# Mutating a nanobody against a HicB family protein

The target is a HicB family protein from Pseudomonadota, possibly a single domain of it. The site in question combines β-strands, their neighbouring loops and one side of a helix.

Target sequence: MSYLKYKGYLGTIEPDLETGELFGKLAFIRDLVTYAAETLKALEIAFQQSVDGYLEACAEVNKQPDQPFKGTFNVRISPELHRKAVLAASGHSLNAFVSDAIQEKLMRLGV

The binder is a 113-residue nanobody, numbered sequentially rather than by an antibody convention.

Starting sequence: QVQLQESGGGLVQAGGSLRLSCAASGNGFRRLAIGWYRQAPGKEREFVAAIDYDGDTNYADSVKGRFTISRDNAKNTVYLQMNSLKPEDTAVYYCASPGGKYWGQGTQVTVSS

In silico complex, binder last:
Amino acid sequence: MSYLKYKGYLGTIEPDLETGELFGKLAFIRDLVTYAAETLKALEIAFQQSVDGYLEACAEVNKQPDQPFKGTFNVRISPELHRKAVLAASGHSLNAFVSDAIQEKLMRLGV
Amino acid sequence: QVQLQESGGGLVQAGGSLRLSCAASGNGFRRLAIGWYRQAPGKEREFVAAIDYDGDTNYADSVKGRFTISRDNAKNTVYLQMNSLKPEDTAVYYCASPGGKYWGQGTQVTVSS
Repeated sequence: MSYLKYKGYLGTIEPDLETGELFGKLAFIRDLVTYAAETLKALEIAFQQSVDGYLEACAEVNKQPDQPFKGTFNVRISPELHRKAVLAASGHSLNAFVSDAIQEKLMRLGV
Repeated sequence: QVQLQESGGGLVQAGGSLRLSCAASGNGFRRLAIGWYRQAPGKEREFVAAIDYDGDTNYADSVKGRFTISRDNAKNTVYLQMNSLKPEDTAVYYCASPGGKYWGQGTQVTVSS
């Protein structure tokens, strides 16, 4: 899926078949920020303006802006797999071990 | 441009309910996310709830389970249903676009103990 990208934020791109416009929202964050325009070029501008407006609004109310992909997430795996991962990390960071494993899997998928 | 107007504020006893409306006029409501913010005397304005064009919602932790945001696109209106009100909910409530600078003029909600 293709995303608009600006200042670390990702934005969706969707067609409104009833009006012929394009629209979207900031993805992978809790706060709801939307934009719309008639063309793809105008949509990119509207997206960038919405990110800037969001950051300005957060600053005005002293709110920490939501960030997509903070690098922290929860997973549930079997107790056996958990044990093996801990033992294989061998006293080094389990975070680093998992990060390396994710990177290897992504490389195998061509990503 | 979009203009936003709040209504439905008033005085209510603790534990009571109140429904706020945010009517939008102008172009662009169909794909606009609309949110509610509030400001108590002497405090900074804070986020309450927001709803986007798909009906996805977001709530401040302090109001989850008590407040429900909804929208009626045919009427260009967003609603905030406030249940189980507490004195701490007393504030001027504003509707606004979270990604833009469109703000309503505010409606007072007062919750008496």

All structures and outcomes here are computed, and real binding may differ. Each variant is built on and compared with the reference, the best design so far. The first reference is the starting sequence, which cannot be placed reliably on the target.

## The CDR1 and CDR2 loops

Problem. With R31->S in CDR1, is predicted binding tightened or loosened?

Solution. Loosened, by the look of it. A long cation becomes a small hydroxyl side chain, but neither design docks convincingly, so the comparison is tentative and no contact explains it.

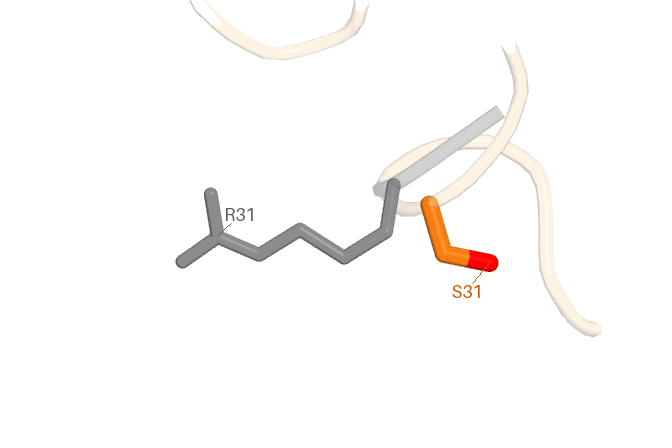
R31->S, with the old side chain gray and the new one orange; target residues, blue in these close-ups, are too distant to appear here. Dashes in these pictures mark polar contacts in a single prediction; a bond that most other predictions lack is treated as absent in the text.

Problem. Does R30->G/I51->P/Y53->L, spanning CDR1 and CDR2, weaken or strengthen predicted binding?

Solution. It weakens it. A charge and an aromatic ring go, and glycine and proline change backbone flexibility. With placement still uncertain, no single mutation can be blamed.

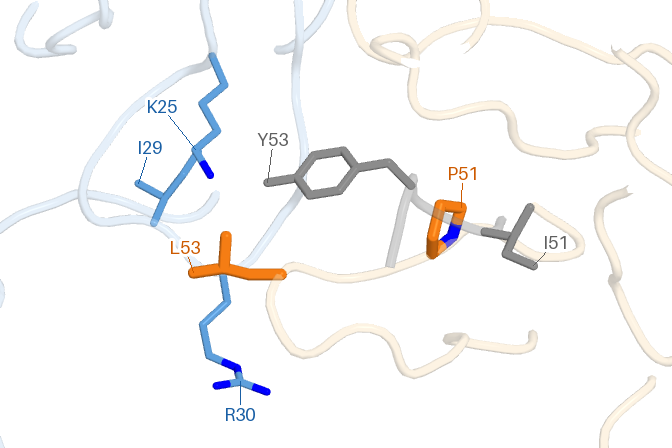
Y53->L and I51->P, with target K25, I29 and R30.

Problem. Does A50->L/I51->V/Y53->R in CDR2 compromise recognition of the target?

Solution. Yes, recognition is predicted to suffer. Two aliphatic side chains change size and a ring becomes a cation, but no dependable interface emerges to show why this matters.

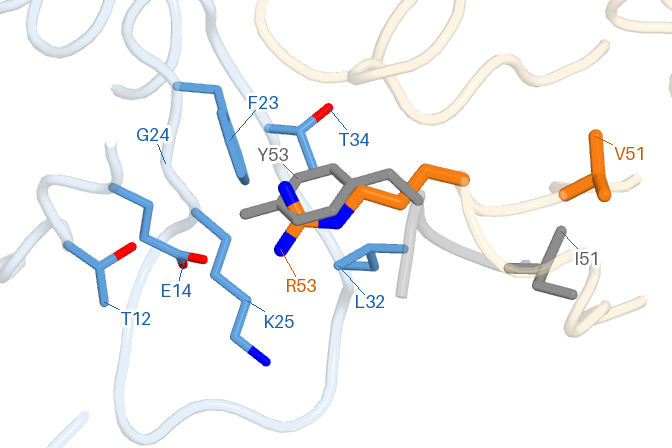
Y53->R and I51->V, with target residues including E14, F23, K25 and T34.

Problem. Is the CDR1 variant A33->S expected to keep, gain or lose binding?

Solution. It is likely to lose binding. Only a hydroxyl is added, and the unresolved binding mode leaves the cause open.

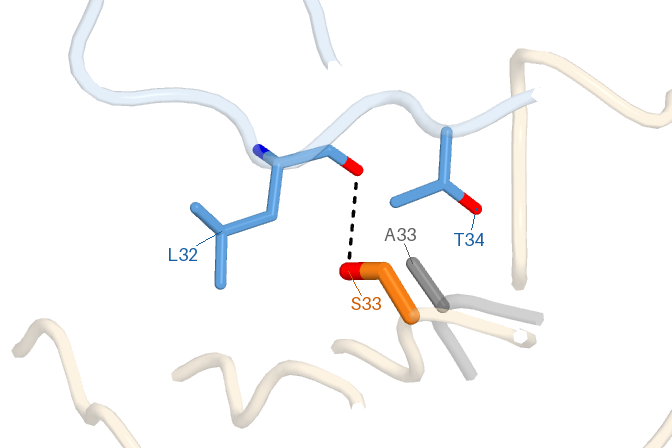
A33->S, with target L32 and T34.

Problem. With L32->I in CDR1, is modelled binding tightened or loosened?

Solution. Loosened, it seems. The side chain stays hydrophobic while its branch moves nearer the backbone. Neither design offers trustworthy contacts to compare.

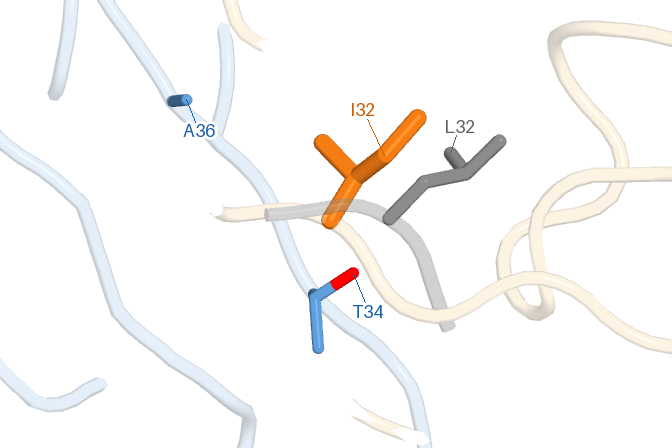
L32->I, with target T34 and A36.

Problem. Does D54->Y in CDR2 weaken or strengthen predicted binding?

Solution. It weakens it. Trading a carboxylate for a ring leaves the nanobody without a clear placement, so the reason is unknown.

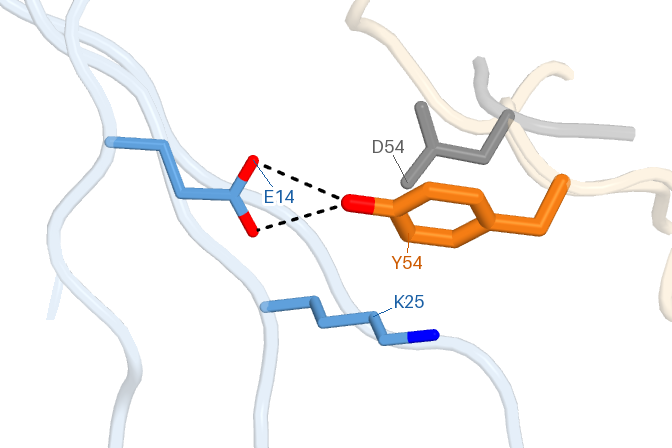
D54->Y, with target E14 and K25.

## CDR3 and CDR1

Problem. Does P98->E in CDR3 compromise recognition?

Solution. Yes, in the prediction. A rigid proline becomes a flexible acid, and docking remains too uncertain to interpret. The starting sequence is still the reference.

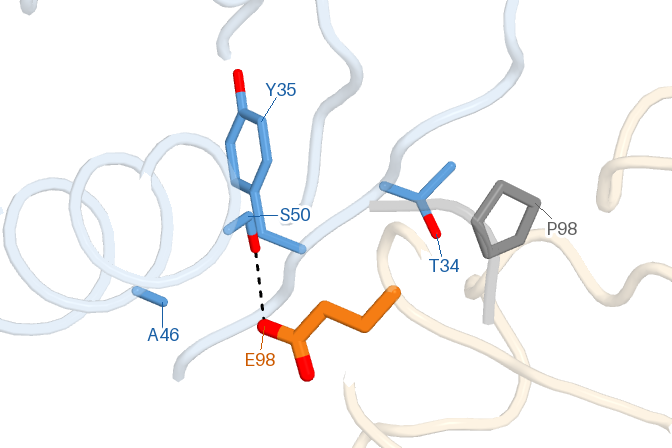
P98->E, with target T34, Y35, A46 and S50.

Problem. Is the CDR1 variant R31->Y expected to keep, gain or lose binding?

Solution. It is likely to gain binding, and it becomes the reference. The nanobody now settles into a defined position. Its Y31 hydrogen-bonds to target D16 and T19, rests against target D16, E21, F23 and A36, and makes a backbone hydrogen bond to target T34.

Tyrosine plausibly suits this mixed patch by offering a ring to the nonpolar surface and a hydroxyl to the polar rim. Serine has only the hydroxyl, and arginine, although attractive to acids, lacks the aromatic ring.

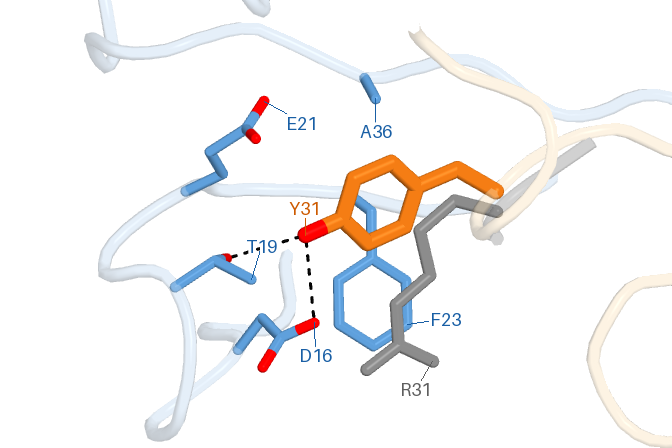
R31->Y, with target D16, T19, E21, F23 and A36.

Problem. With Y31->R/D52->E/Y59->T, in CDR1 and CDR2, is predicted binding tightened or loosened?

Solution. Greatly loosened, and the defined placement disappears. In the reference, binder D52 forms a salt bridge with target K25 and lies against target L32, while binder Y59 only grazes target R30. Undoing Y31 is a likely cause, given the previous variant, though the longer acid and smaller residue 59 may contribute.

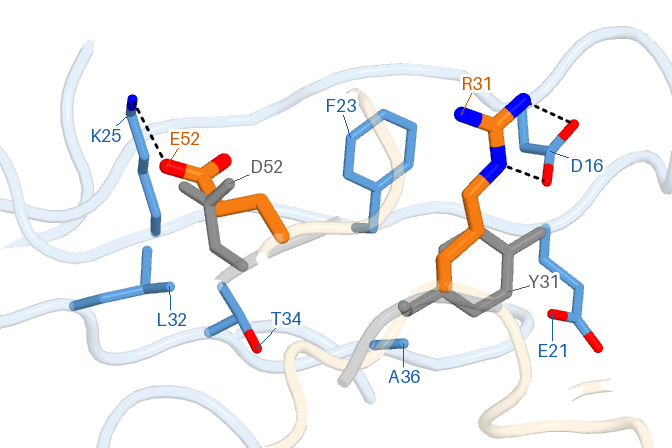
Y31->R and D52->E, with target residues including D16, F23, K25 and L32.

Problem. Does G100->F in CDR3 weaken or strengthen predicted binding?

Solution. It weakens it sharply. Binder G100 has no lasting target contact, yet replacing it unsettles the whole complex. Perhaps the loop, with its present neighbours, cannot accommodate a large ring.

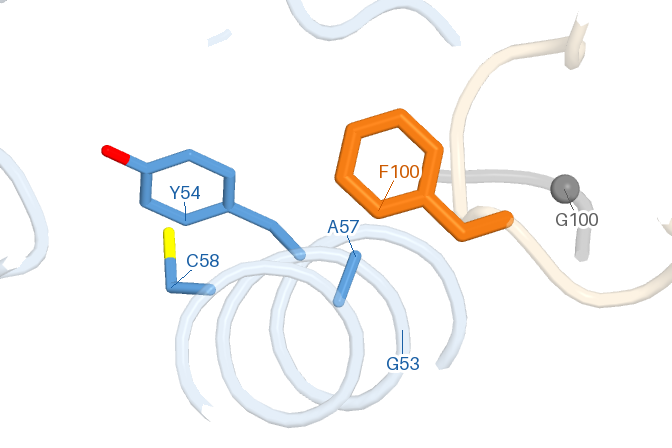
G100->F, overlaid on the reference complex, with target G53, Y54, A57 and C58.

## CDR2 and its neighbouring loops

Problem. Does Y53->N/N58->V/G99->P, in CDR2 and CDR3, compromise recognition?

Solution. Yes, severely, and the model no longer docks reliably. In the reference, binder Y53 covers target F23, G24 and T34, and binder N58 hydrogen-bonds to target R30 and touches target L32. Binder G99 skims target V33 and the helix around G53. Losing the ring, losing the amide or stiffening CDR3 could each be responsible.

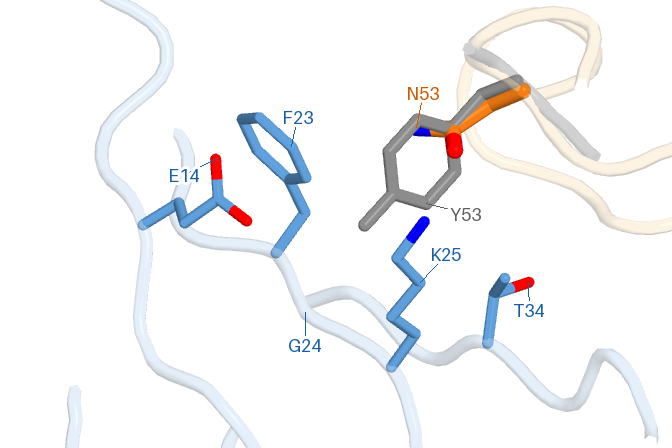
Y53->N, overlaid on the reference complex, with target residues including F23, G24 and T34.

Problem. Is L32->Q/A33->N/Y53->H, in CDR1 and CDR2, expected to keep, gain or lose binding?

Solution. It is likely to lose a great deal, with no credible placement left. Binder L32 only brushes target T34, but binder A33 nestles against target L32 and T34, with a backbone hydrogen bond to the latter. Asparagine may crowd that close approach, and histidine may cover the strands less well than tyrosine. Their effects are not separated.

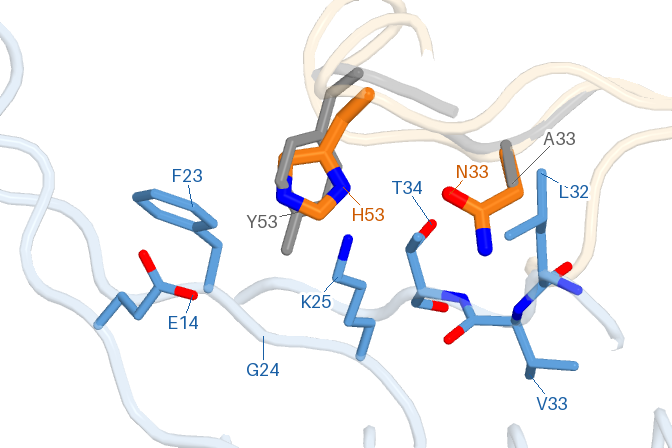
Y53->H and A33->N, overlaid on the reference complex, with target residues including F23, L32 and T34.

Problem. With A50->L/D56->I/T57->A in CDR2, is predicted binding tightened or loosened?

Solution. Much loosened, and the docking becomes uncertain. Binder A50 and T57 make only glancing contact with target L32, whereas binder D56 forms a salt bridge with target K25. Isoleucine cannot replace that charge pairing, which may explain part of the loss, as may the added bulk at position 50.

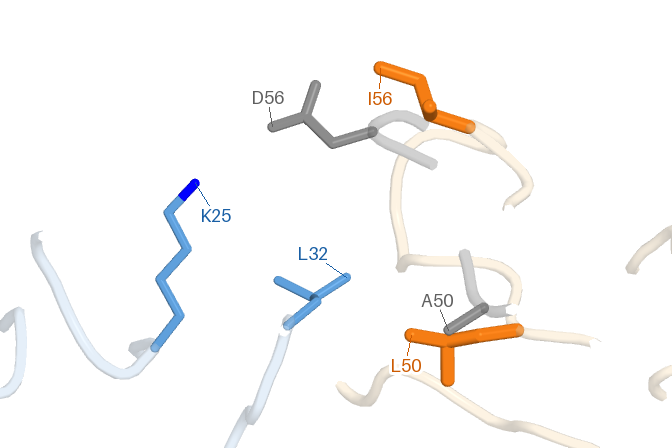
D56->I and A50->L, with target K25 and L32.

## CDR1 beside target T34

Problem. Does L32->Y weaken or strengthen predicted binding?

Solution. It weakens it, and the placement is no longer dependable. The leucine's faint contact with target T34 hardly accounts for this. Its role may instead be to support the shape of CDR1.

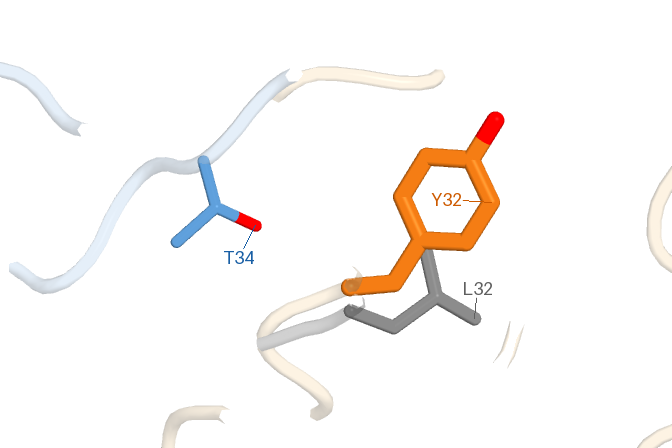
L32->Y, with target T34.

Problem. Does L32->Q alone compromise recognition?

Solution. Yes, predicted recognition declines, although the complex holds together. Glutamine brushes target T34 just as leucine does, and the losses lie elsewhere: binder A33 stops resting on target T34, binder E44 leaves target N62, and binder N58 loses its hydrogen bond to target R30. With isoleucine and tyrosine also faring worse, leucine's particular shape may help position the loop.

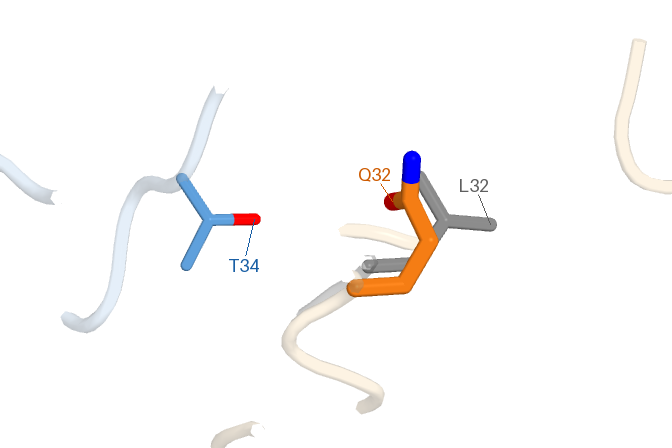
L32->Q, with target T34.

## CDR3 between strand and helix

Problem. Is the CDR3 variant P98->I/G100->F/K101->G expected to keep, gain or lose binding?

Solution. It is likely to gain substantially, and it becomes the reference, retaining Y31. Binder P98 rests only on target A57, whereas I98 reaches target V33, Y54 and A57, a hydrophobic patch joining strand and helix. Binder F100 lies along target T34, Y35 and A36, where glycine had no stable contact.

There are costs. Binder K101's salt bridge with target E56 and its contact with target G53 vanish, and binder Y53 leaves target G24. Since G100->F alone fares badly, the ring depends on one or both accompanying mutations. Removing proline and adding glycine may let the loop rearrange to seat it.

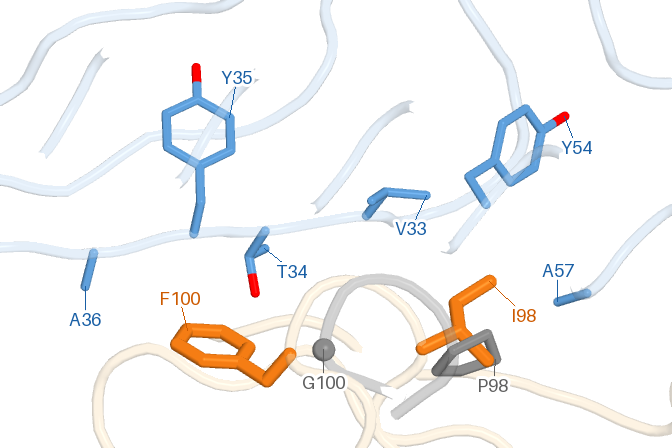
P98->I and G100->F, with target V33, T34, Y35, A36, Y54 and A57.

Problem. With R30->N/Y53->W/I98->Y, one mutation in each CDR, is predicted binding tightened or loosened?

Solution. Greatly loosened, leaving no reliable placement. Binder R30 forms salt bridges with target D16 and E18, which neutral asparagine cannot do. Binder Y53, against target F23, K25 and T34, and binder I98, in its hydrophobic patch, both grow and may no longer fit. Any of the three could be at fault.

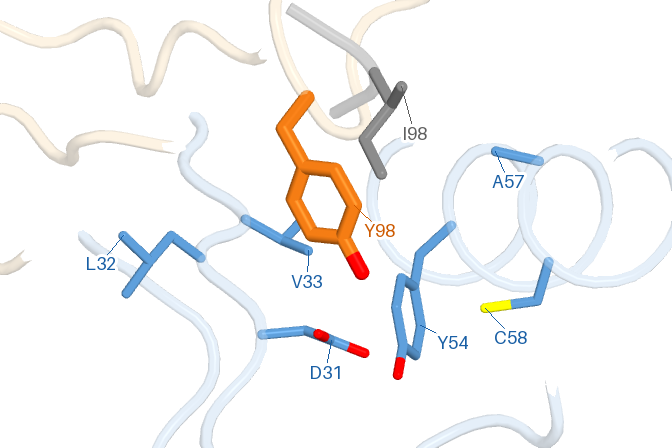
I98->Y, overlaid on the reference complex, with target residues including V33, Y54 and A57.

Problem. Does I98->T in CDR3 weaken or strengthen predicted binding?

Solution. It weakens it drastically, and the docking loses definition. Threonine branches like isoleucine but is shorter and polar, so it probably fills the space beside target V33, Y54 and A57 poorly. This single mutation shows how much the present interface relies on position 98.

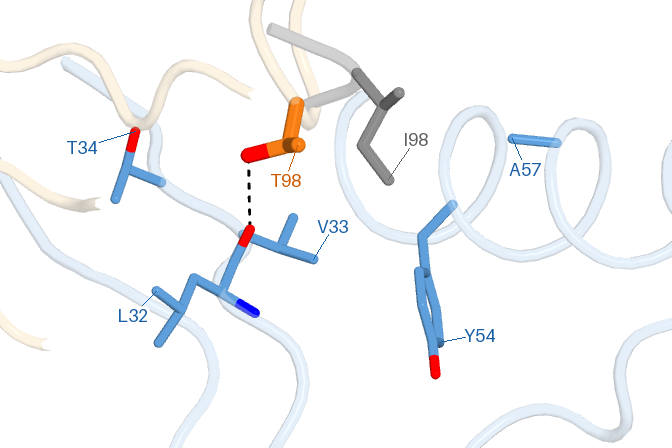
I98->T, with target L32, V33, T34, Y54 and A57.

Problem. Does R30->I/D56->L/F100->H, again spanning all three CDRs, compromise recognition?

Solution. Yes, predicted recognition falls steeply, though the nanobody stays docked. Binder I30 merely grazes target D16, giving up the salt bridges to target D16 and E18 and the contact with target T19. Binder L56 swaps the salt bridge to target K25 for contact with target L32. Binder H100 only skims target T34 and Y35, and binder N58 loses a hydrogen bond to target D31. Lost charge pairing and poorer strand coverage are both plausible causes.

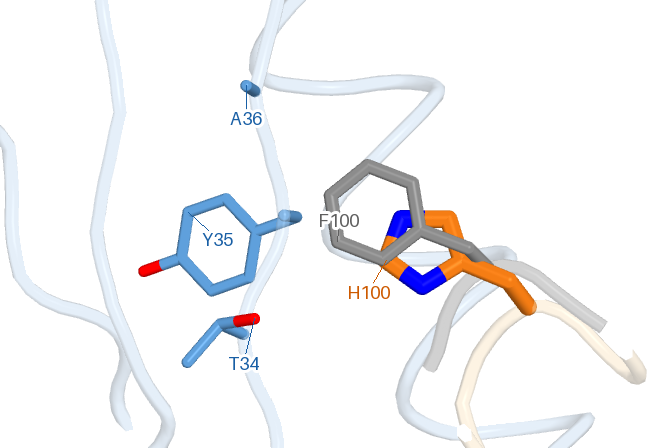
F100->H, with target T34, Y35 and A36.

## The whole interface

The best design overall carries R31->Y/P98->I/G100->F/K101->G. It is predicted to bind far better than the starting nanobody, with moderate confidence in the interface.

Final sequence: QVQLQESGGGLVQAGGSLRLSCAASGNGFRYLAIGWYRQAPGKEREFVAAIDYDGDTNYADSVKGRFTISRDNAKNTVYLQMNSLKPEDTAVYYCASIGFGYWGQGTQVTVSS

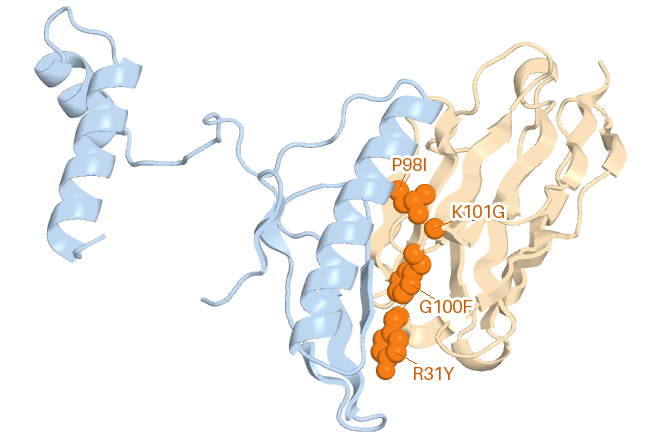
The final complex, with the target pale blue, the binder pale orange and the side chains that differ from the start as orange spheres.

The predictions favor nonpolar contact along the target's strands and helix, flanked by complementary charges. The clearest preferences are tyrosine at binder position 31, serving both target F23 and the polar D16 and T19, and isoleucine at 98, against target V33, Y54 and A57. Phenylalanine at 100 covers target T34 to A36, but is favored only alongside I98 and G101.

Elsewhere, the modelled interface suggests keeping binder R30 opposite target D16 and E18, and binder D52, D54 and D56 around target K25. Binder A33 stays small beside target T34, binder Y53 covers target F23, and binder N58 hydrogen-bonds to target D31. Framework Y37 and R45 rest on target V61. Evidence here is less direct, since these positions are changed only in groups, before a clear interface exists, or not at all. Binder K64 sits near target R30, a possible repulsion that remains untested.

The predictions argue against a small polar residue at binder position 98, a ring at 100 in the otherwise unchanged CDR3, and replacing binder L32 despite its slight contact. More tentatively, they discourage trading the flanking salt bridges for hydrophobic side chains.